Minibinder variants against a HigA family antidote protein

The target is an addiction module antidote protein of the HigA family from Bacteroidales, possibly a single domain of it: MNELTAYIPTHPGAVIKEELEYRQISQKKFAELVSMPYSMLNEILNGKRPVSAEFALSVEAALGISADLLGRMQTRYNFTLARKDQKTLARLDAIRNICASLL

The starting design is a 92-residue minibinder: SSEKFLKALAKESGVDFDEILKAFKKDPKLKKAFENLYDNILKQGSKEAFKKSKEFKEFKRVVWNSKVPNLDLLIDVLSGMDFKELKKLAKQ

Predicted structure:
């Protein structure tokens, strides 16, 4: 049986943030290079905003980071948090009760 | 040993150990980065020092650039596991 880890998955923004730090590229400079407002980039790099597919492709073009990796990480992050969210859990239970006859 | 440690990390993360071994064979930089990480865990005294270490930063970079599916899950375990437990696994 596969057991999912209990650990918080890494937000894909961390990959980008650490690569920018490694290359000594400022967030402001990178925002200019990808034509994004600095505040929006900062939110992505700090895990407060999702990495969109378009942005992931822009990062791949600029830095060589796999857009597929970023997409998989974002999906894993989203599902892990959603599965732990109490409002979501309550709604899922309600759906299961209503739809039990469909199974 | 480093192999026992890797096997324990694979189990904790749900990554197939044989797939990691195949990845190490194909990418000597990945294997070397792991060995450096392992040696560093054995000598670091705190989680904070470990997480700031160049060995952990380099391992993350090499993993994220490796194109190996799901290998990044190892990083989640390394980041999240209690450091005393991590060292215990490393020392087995």
């Amino acid at each position: 049986m596969n057991e999912l880890t209990a650990y918080i998955p890494t937000h894909p923004g961390a990959v980008i943030k650490e690569e920018l730090e490694y290359r000594q590229i400022s967030q402001k400079k990178f925002a200019e290079l990808v034509s994004m407002p600095y505040s929006m980039l900062n939110e992505i790099l700090n895990g407060k905003r999702p990495v969109s597919a378009e942005f992931a492709l822009s990062v791949e073009a600029a830095l060589g980071i796999s857009a597929d990796l970023l997409g998989r990480m974002q999906t894993r992050y989203n599902f892990t948090l959603a599965r732990k969210d109490q409002k979501t859990l309550a709604r899922l239970d309600a759906i299961r009760n209503i739809c039990a006859s469909l199974l | 040993s480093s192999e026992k440690f890797l096997k324990a990390l694979a189990k904790e993360s749900g990554v197939d150990f044989d797939e990691i071994l195949k990845a190490f064979k194909k990418d000597p930089k990945l294997k070397k980065a792991f060995e450096n990480l392992y040696d560093n865990i054995l000598k670091q005294g705190s989680k904070e020092a470990f997480k700031k270490s160049k060995e952990f930063k380099e391992f993350k970079r090499v993993v994220w650039n490796s194109k190996v599916p799901n290998l990044d899950l190892l990083i989640d375990v390394l980041s999240g596991m209690d450091f005393k437990e991590l060292k215990k696994l490393a020392k087995q």

The site combines a target loop, Y7 to T10, with helical surface that offers hydrophobic side chains (V15, L69, M73) among charged ones (E18, E19, R72, R76). From the binder's fifth helix, K60 and R61 form salt bridges with target E18 and E19, and W64 lies against V15, E18 and L69. From its sixth helix, D72 pairs with target R76, D76 hydrogen bonds to T10, and V77 rests on Y7.

All structures and outcomes here are computed, not measured in an assay. Each variant is built on and compared with the incumbent, the best design so far.

For binding to the target, E12D+D72A+I75L+M81Y is predicted to be very harmful. In the starting design, binder D72 pairs with target R76 and M81 leans on target Y7. Alanine cannot keep that salt bridge, but the variant has no reliable pose, so the cause stays open.

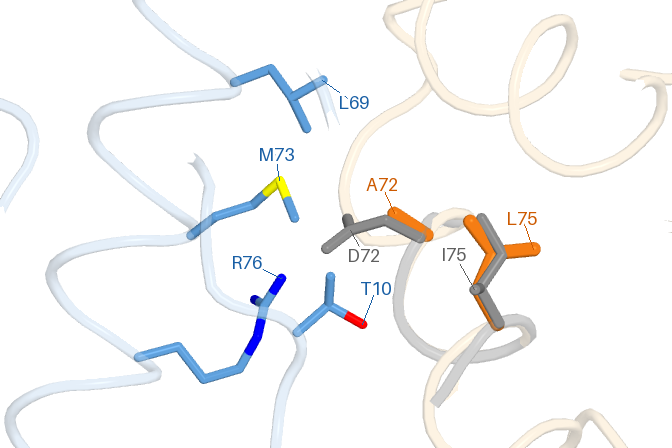
D72A and I75L laid onto the earlier pose near target T10, L69, M73 and R76, with old side chains gray, new ones orange and target residues blue. Here and below, any dashes link polar atoms that lie close in one sampled model; the text follows the consensus of the predictions, so the two can differ.

Within the binder, the P69F+D72T+L73I change increases its predicted affinity. Binder P69 only grazes target R72, whereas F69 lies against L69, R72, M73 and R76. T72 gives up the salt bridge to target R76, and I73 keeps leucine's contact with that residue. An aromatic ring suits hydrophobic side chains flanked by arginines, so F69 is the likeliest contributor, though it is not tested alone. This variant becomes the incumbent.

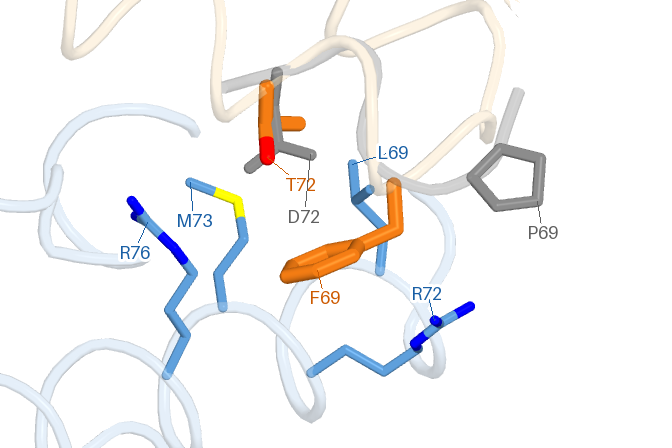
P69F and D72T beside target L69, R72, M73 and R76.

Introduced into this binder, N65F+I73F+I75F+E85D is a large predicted setback. Binder F65 reaches target E19, G64 and I65, where asparagine had no steady partner, and F73 still meets target R76. Binder F75 and D85 make no lasting contact. The contacts do not explain the loss, and touching more of the target is evidently not enough.

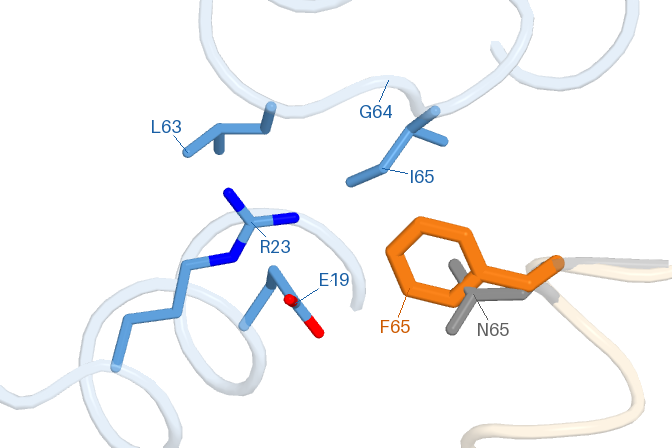
N65F among target E19, R23, L63, G64 and I65.

All told, the K60Y+F69E+V77I+M81I variant is expected to bind much more weakly. It cannot be placed on the target with confidence. Tyrosine lacks the charge that binder K60 offers target E18, and glutamate replaces the ring that covers target L69 and M73. Either could matter, as could the mutations facing target Y7.

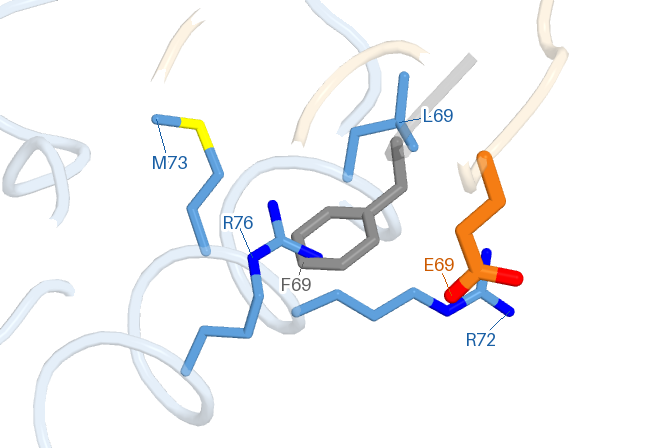
F69E with target L69, R72, M73 and R76.

In the prediction, E12R+F69M+I75L+D76H is very harmful to binding. The incumbent's D76 hydrogen bonds to target T10, including its backbone, and now also pairs with target R76. The variant docks differently, with H76 against target T10, A14 and V15 and hydrogen bonded to E18. Binder R12 loses glutamate's hydrogen bond to target Y7, while M69 keeps the ring's partners. The lost polar contacts may be what held the earlier pose.

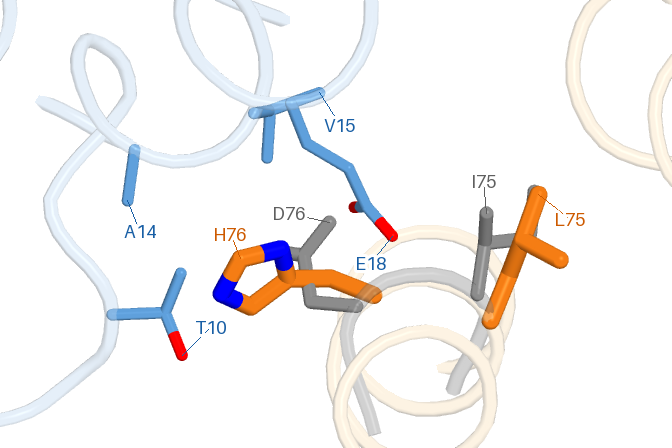
D76H and I75L near target T10, A14, V15 and E18, with the old binder laid onto the new pose.

The R61P+W64F+D82L+E85D change sharply decreases the binder's modelled affinity. Binder R61 pairs with target E19 and lies along Y22; proline does neither and may also distort the helix. Binder F64 keeps tryptophan's contacts with target V15 and E18 and adds T10, while positions 82 and 85 have no steady partner. R61P is the natural suspect, though it is not isolated.

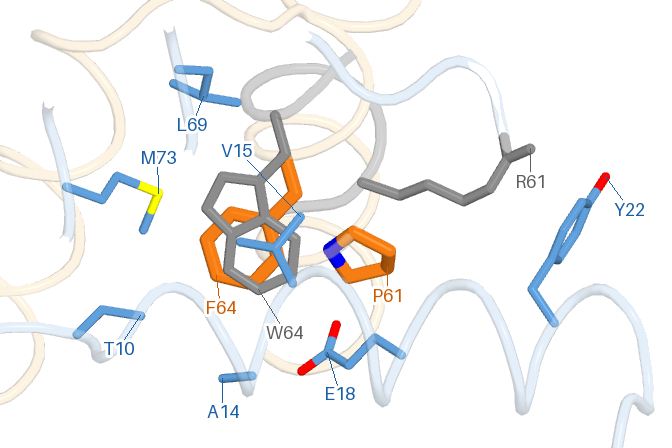
W64F and R61P with target T10, A14, V15, E18, Y22, L69 and M73.

Introduced together, K60E+F69Y+M81Y are a large setback for computed binding. Binder E60 loses the salt bridge to target E18, whose charge it now shares. The pose shifts: binder Y69 leaves the patch around target M73 for V15, E18 and E19, Y81 merely brushes target L4, and R61 parts from E19. Charge reversal could drive this, but the added hydroxyl at binder position 69 might too.

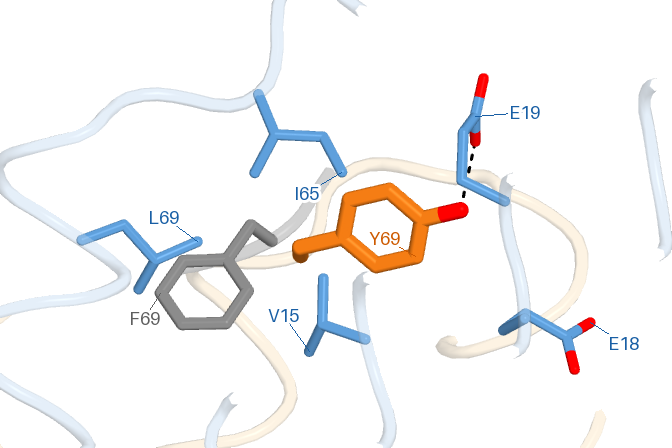
F69Y near target V15, E18, E19, I65 and L69, with the old binder laid onto the new pose.

Overall, the R61N+I73L+D76T+D82E variant is predicted to bind far more weakly. No dependable pose emerges. Binder L73 only restores the starting residue, but N61 and T76 remove the charges that pair with target E19 and R76. Neutral polar side chains may be poor substitutes on both sides of the site.

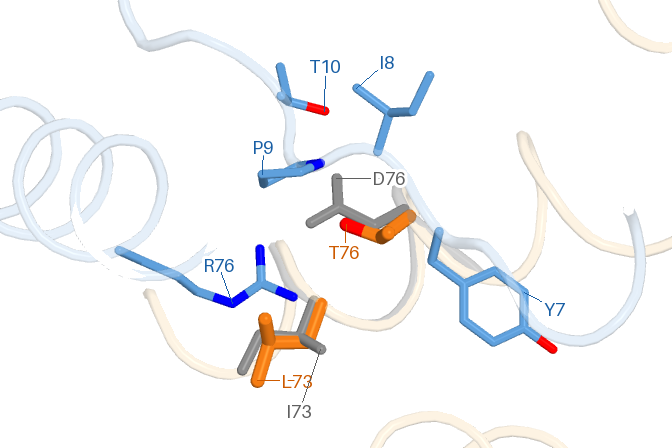
D76T and I73L laid onto the earlier pose near target Y7, I8, P9, T10 and R76.

For binding, K60R+D76L+D82W is computed to be very harmful. The placement of the binder is again uncertain. Binder R60 retains a positive charge, and position 82 has no steady contact in the incumbent. Suspicion therefore falls on L76, which can neither hydrogen bond through its side chain to target T10 nor pair with R76.

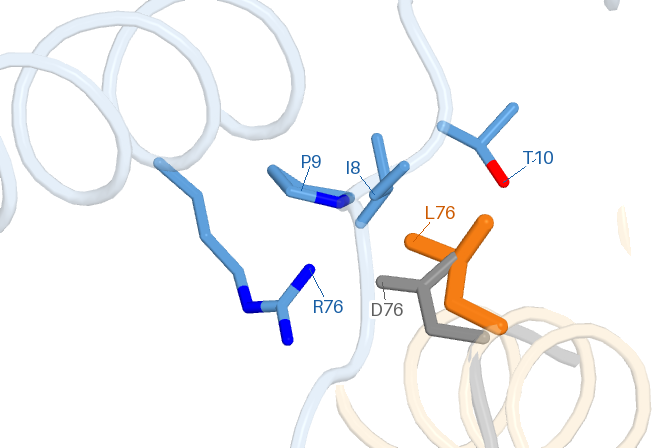
D76L laid onto the earlier pose near target I8, P9, T10 and R76.

Within the binder, the K67G change increases its predicted affinity. Binder K67, in the loop between the two interface helices, rests against target S66; glycine only skims S66 and L69. This single mutation earns the credit despite making less contact. Glycine may ease the turn or let the helices settle closer, although the contacts do not show why it helps. It is carried forward in the new incumbent.

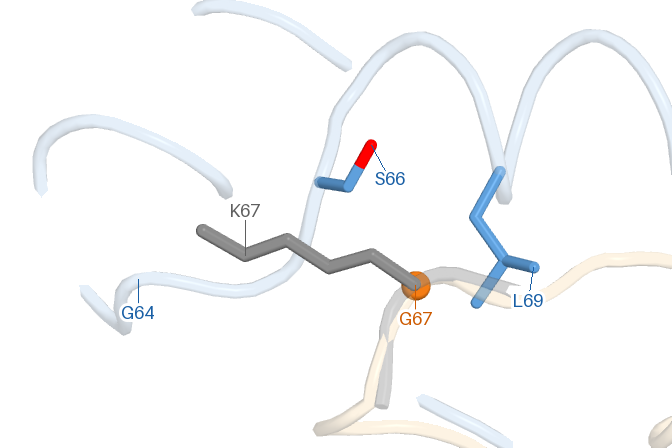
K67G beside target G64, S66 and L69.

Introduced into this binder, S13A is a neutral change for predicted binding. Binder S13, in the first helix, has a faint contact with target L4 that alanine loses, while binder N65 gains a hydrogen bond to target E19. The serine appears dispensable, and the incumbent stands.

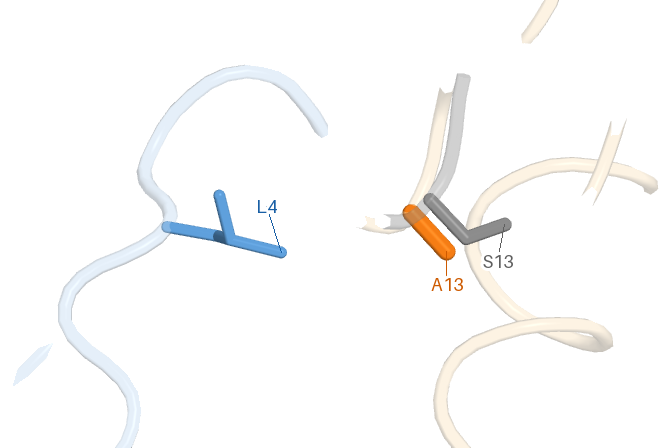
S13A near target L4.

All told, the V68N variant is expected to bind about as well as the incumbent. Valine and asparagine at this binder loop position both just graze target L69, which probably explains why trading a hydrophobic side chain for a polar one matters so little. The mutation is not kept.

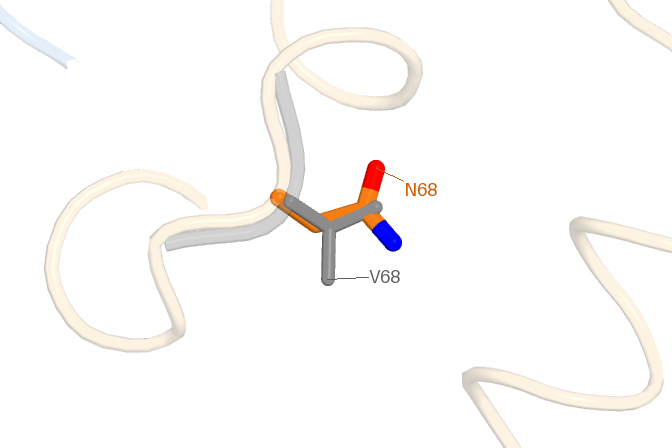
V68N, with no target residue close enough to be drawn.

For binding to the target, E12P+K60D+I73Y is predicted to be very harmful. There is no trustworthy pose to inspect. Binder P12 cannot keep the side-chain hydrogen bond to target Y7, D60 would bring a like charge toward target E18, and Y73 adds bulk beside target R76. Their effects cannot be separated.

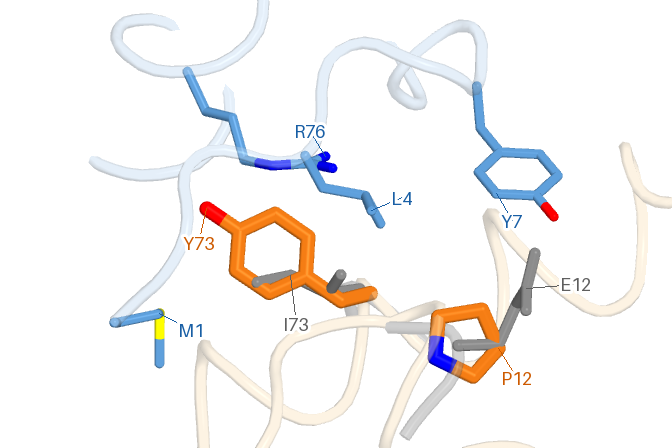
I73Y and E12P laid onto the earlier pose near target M1, L4, Y7 and R76.

The K60F+R61K+F69R+D76E change greatly decreases the binder's computed affinity. The variant finds no well-defined position. Binder F60 drops the charge facing target E18, and R69 would put a positive charge beside target R72 and R76. With those present, little can be learned about the more conservative R61K and D76E.

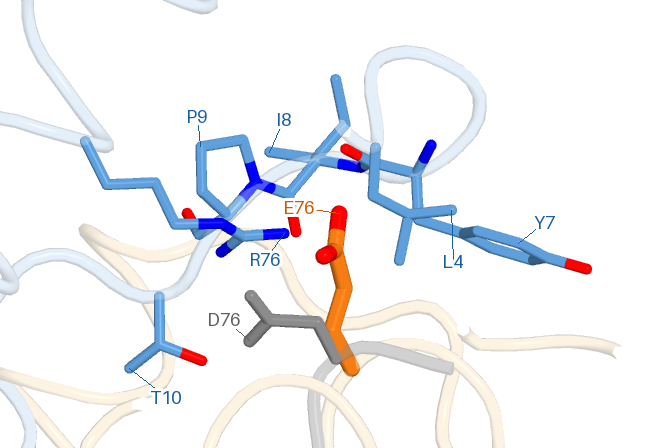
D76E laid onto the earlier pose near target L4, Y7, I8, P9, T10 and R76.

Introduced into this binder, S13A+W64Y+N65L+V68N is an improvement for predicted binding. Binder W64 contacts target V15 and E18, whereas Y64 spans V15 and M73. Binder L65 lightly touches target L63 and I65, in place of asparagine's faint contacts with E19 and I65. Since S13A and V68N are each neutral alone, the gain probably comes from a better hydrophobic fit at position 64, 65 or both. Binder R61 also ends up near the like charge of target R23. All four mutations pass into the incumbent.

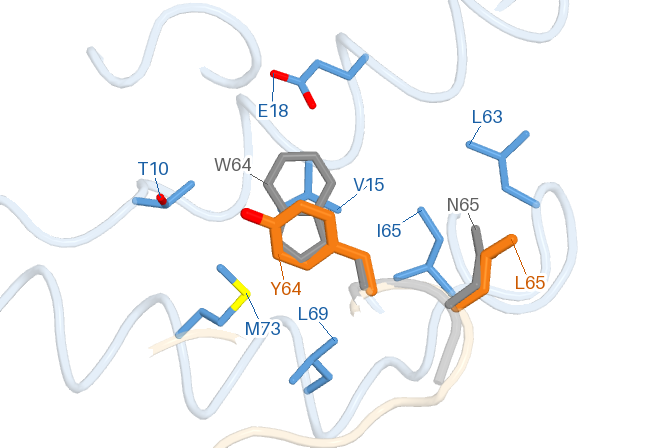
W64Y and N65L with target T10, V15, E18, L63, I65, L69 and M73.

Taken as a whole, the E12V+K60L+R61T variant is modelled as binding much more weakly. Binder L60 loses target E18, T61 only brushes E19 and leaves Y22, and V12 gives up the hydrogen bond to Y7. Removing the positive charge near target R23 apparently does not make up for the lost polar contacts.

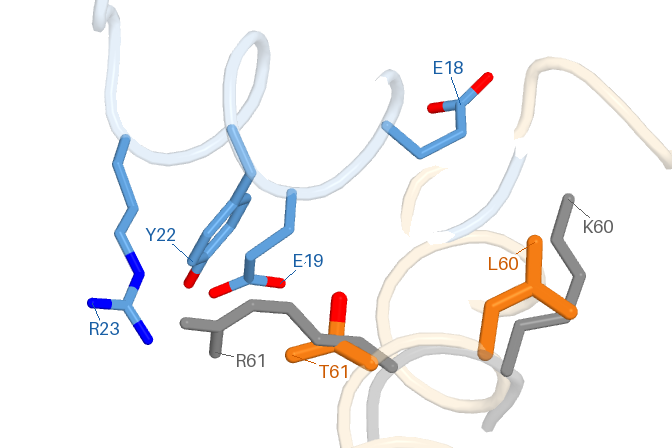
R61T and K60L near target E18, E19, Y22 and R23.

The best design overall carries S13A+W64Y+N65L+K67G+V68N+P69F+D72T+L73I. It has a confidently predicted interface and is expected to bind far better than the start.

Its sequence is: SSEKFLKALAKEAGVDFDEILKAFKKDPKLKKAFENLYDNILKQGSKEAFKKSKEFKEFKRVVYLSGNFNLTILIDVLSGMDFKELKKLAKQ

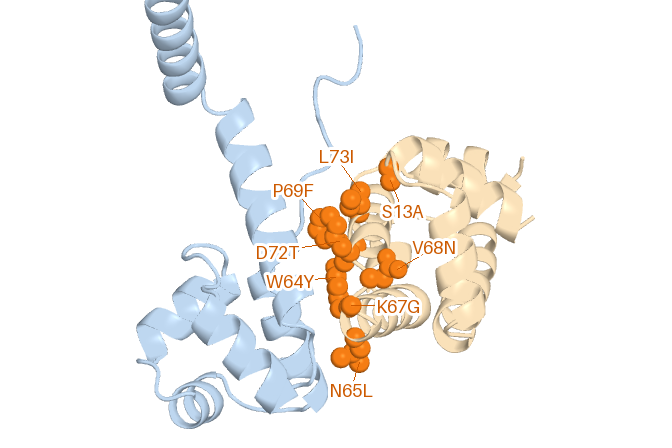
The final complex, with the target pale blue, the binder pale orange and side chains that differ from the start as orange spheres.

The predictions favor a hydrophobic center held between charged anchors. At the center, they favor phenylalanine at binder position 69 over target L69, M73 and the neighboring arginines, and tyrosine at 64 across target V15 and M73. Binder T72 and I73 fill in beside them, with L65 at the edge. Glycine is preferred to lysine at binder position 67, the only gain traced to a single mutation, while positions 13 and 68 tolerate the substitutions tried.

For the anchors, the predictions favor binder K60 and R61 against target E18 and E19, and aspartate at binder position 76 to engage target T10 and R76. Binder E12, V77 and M81 cover target Y7. Every variant that replaces E12, K60, R61, D76 or F69 fares far worse, though always with other mutations present, so their individual importance remains an inference. The predictions argue against removing or reversing those charges, putting a charge at binder position 69, and crowding positions 65, 73 and 75 with aromatic rings all at once.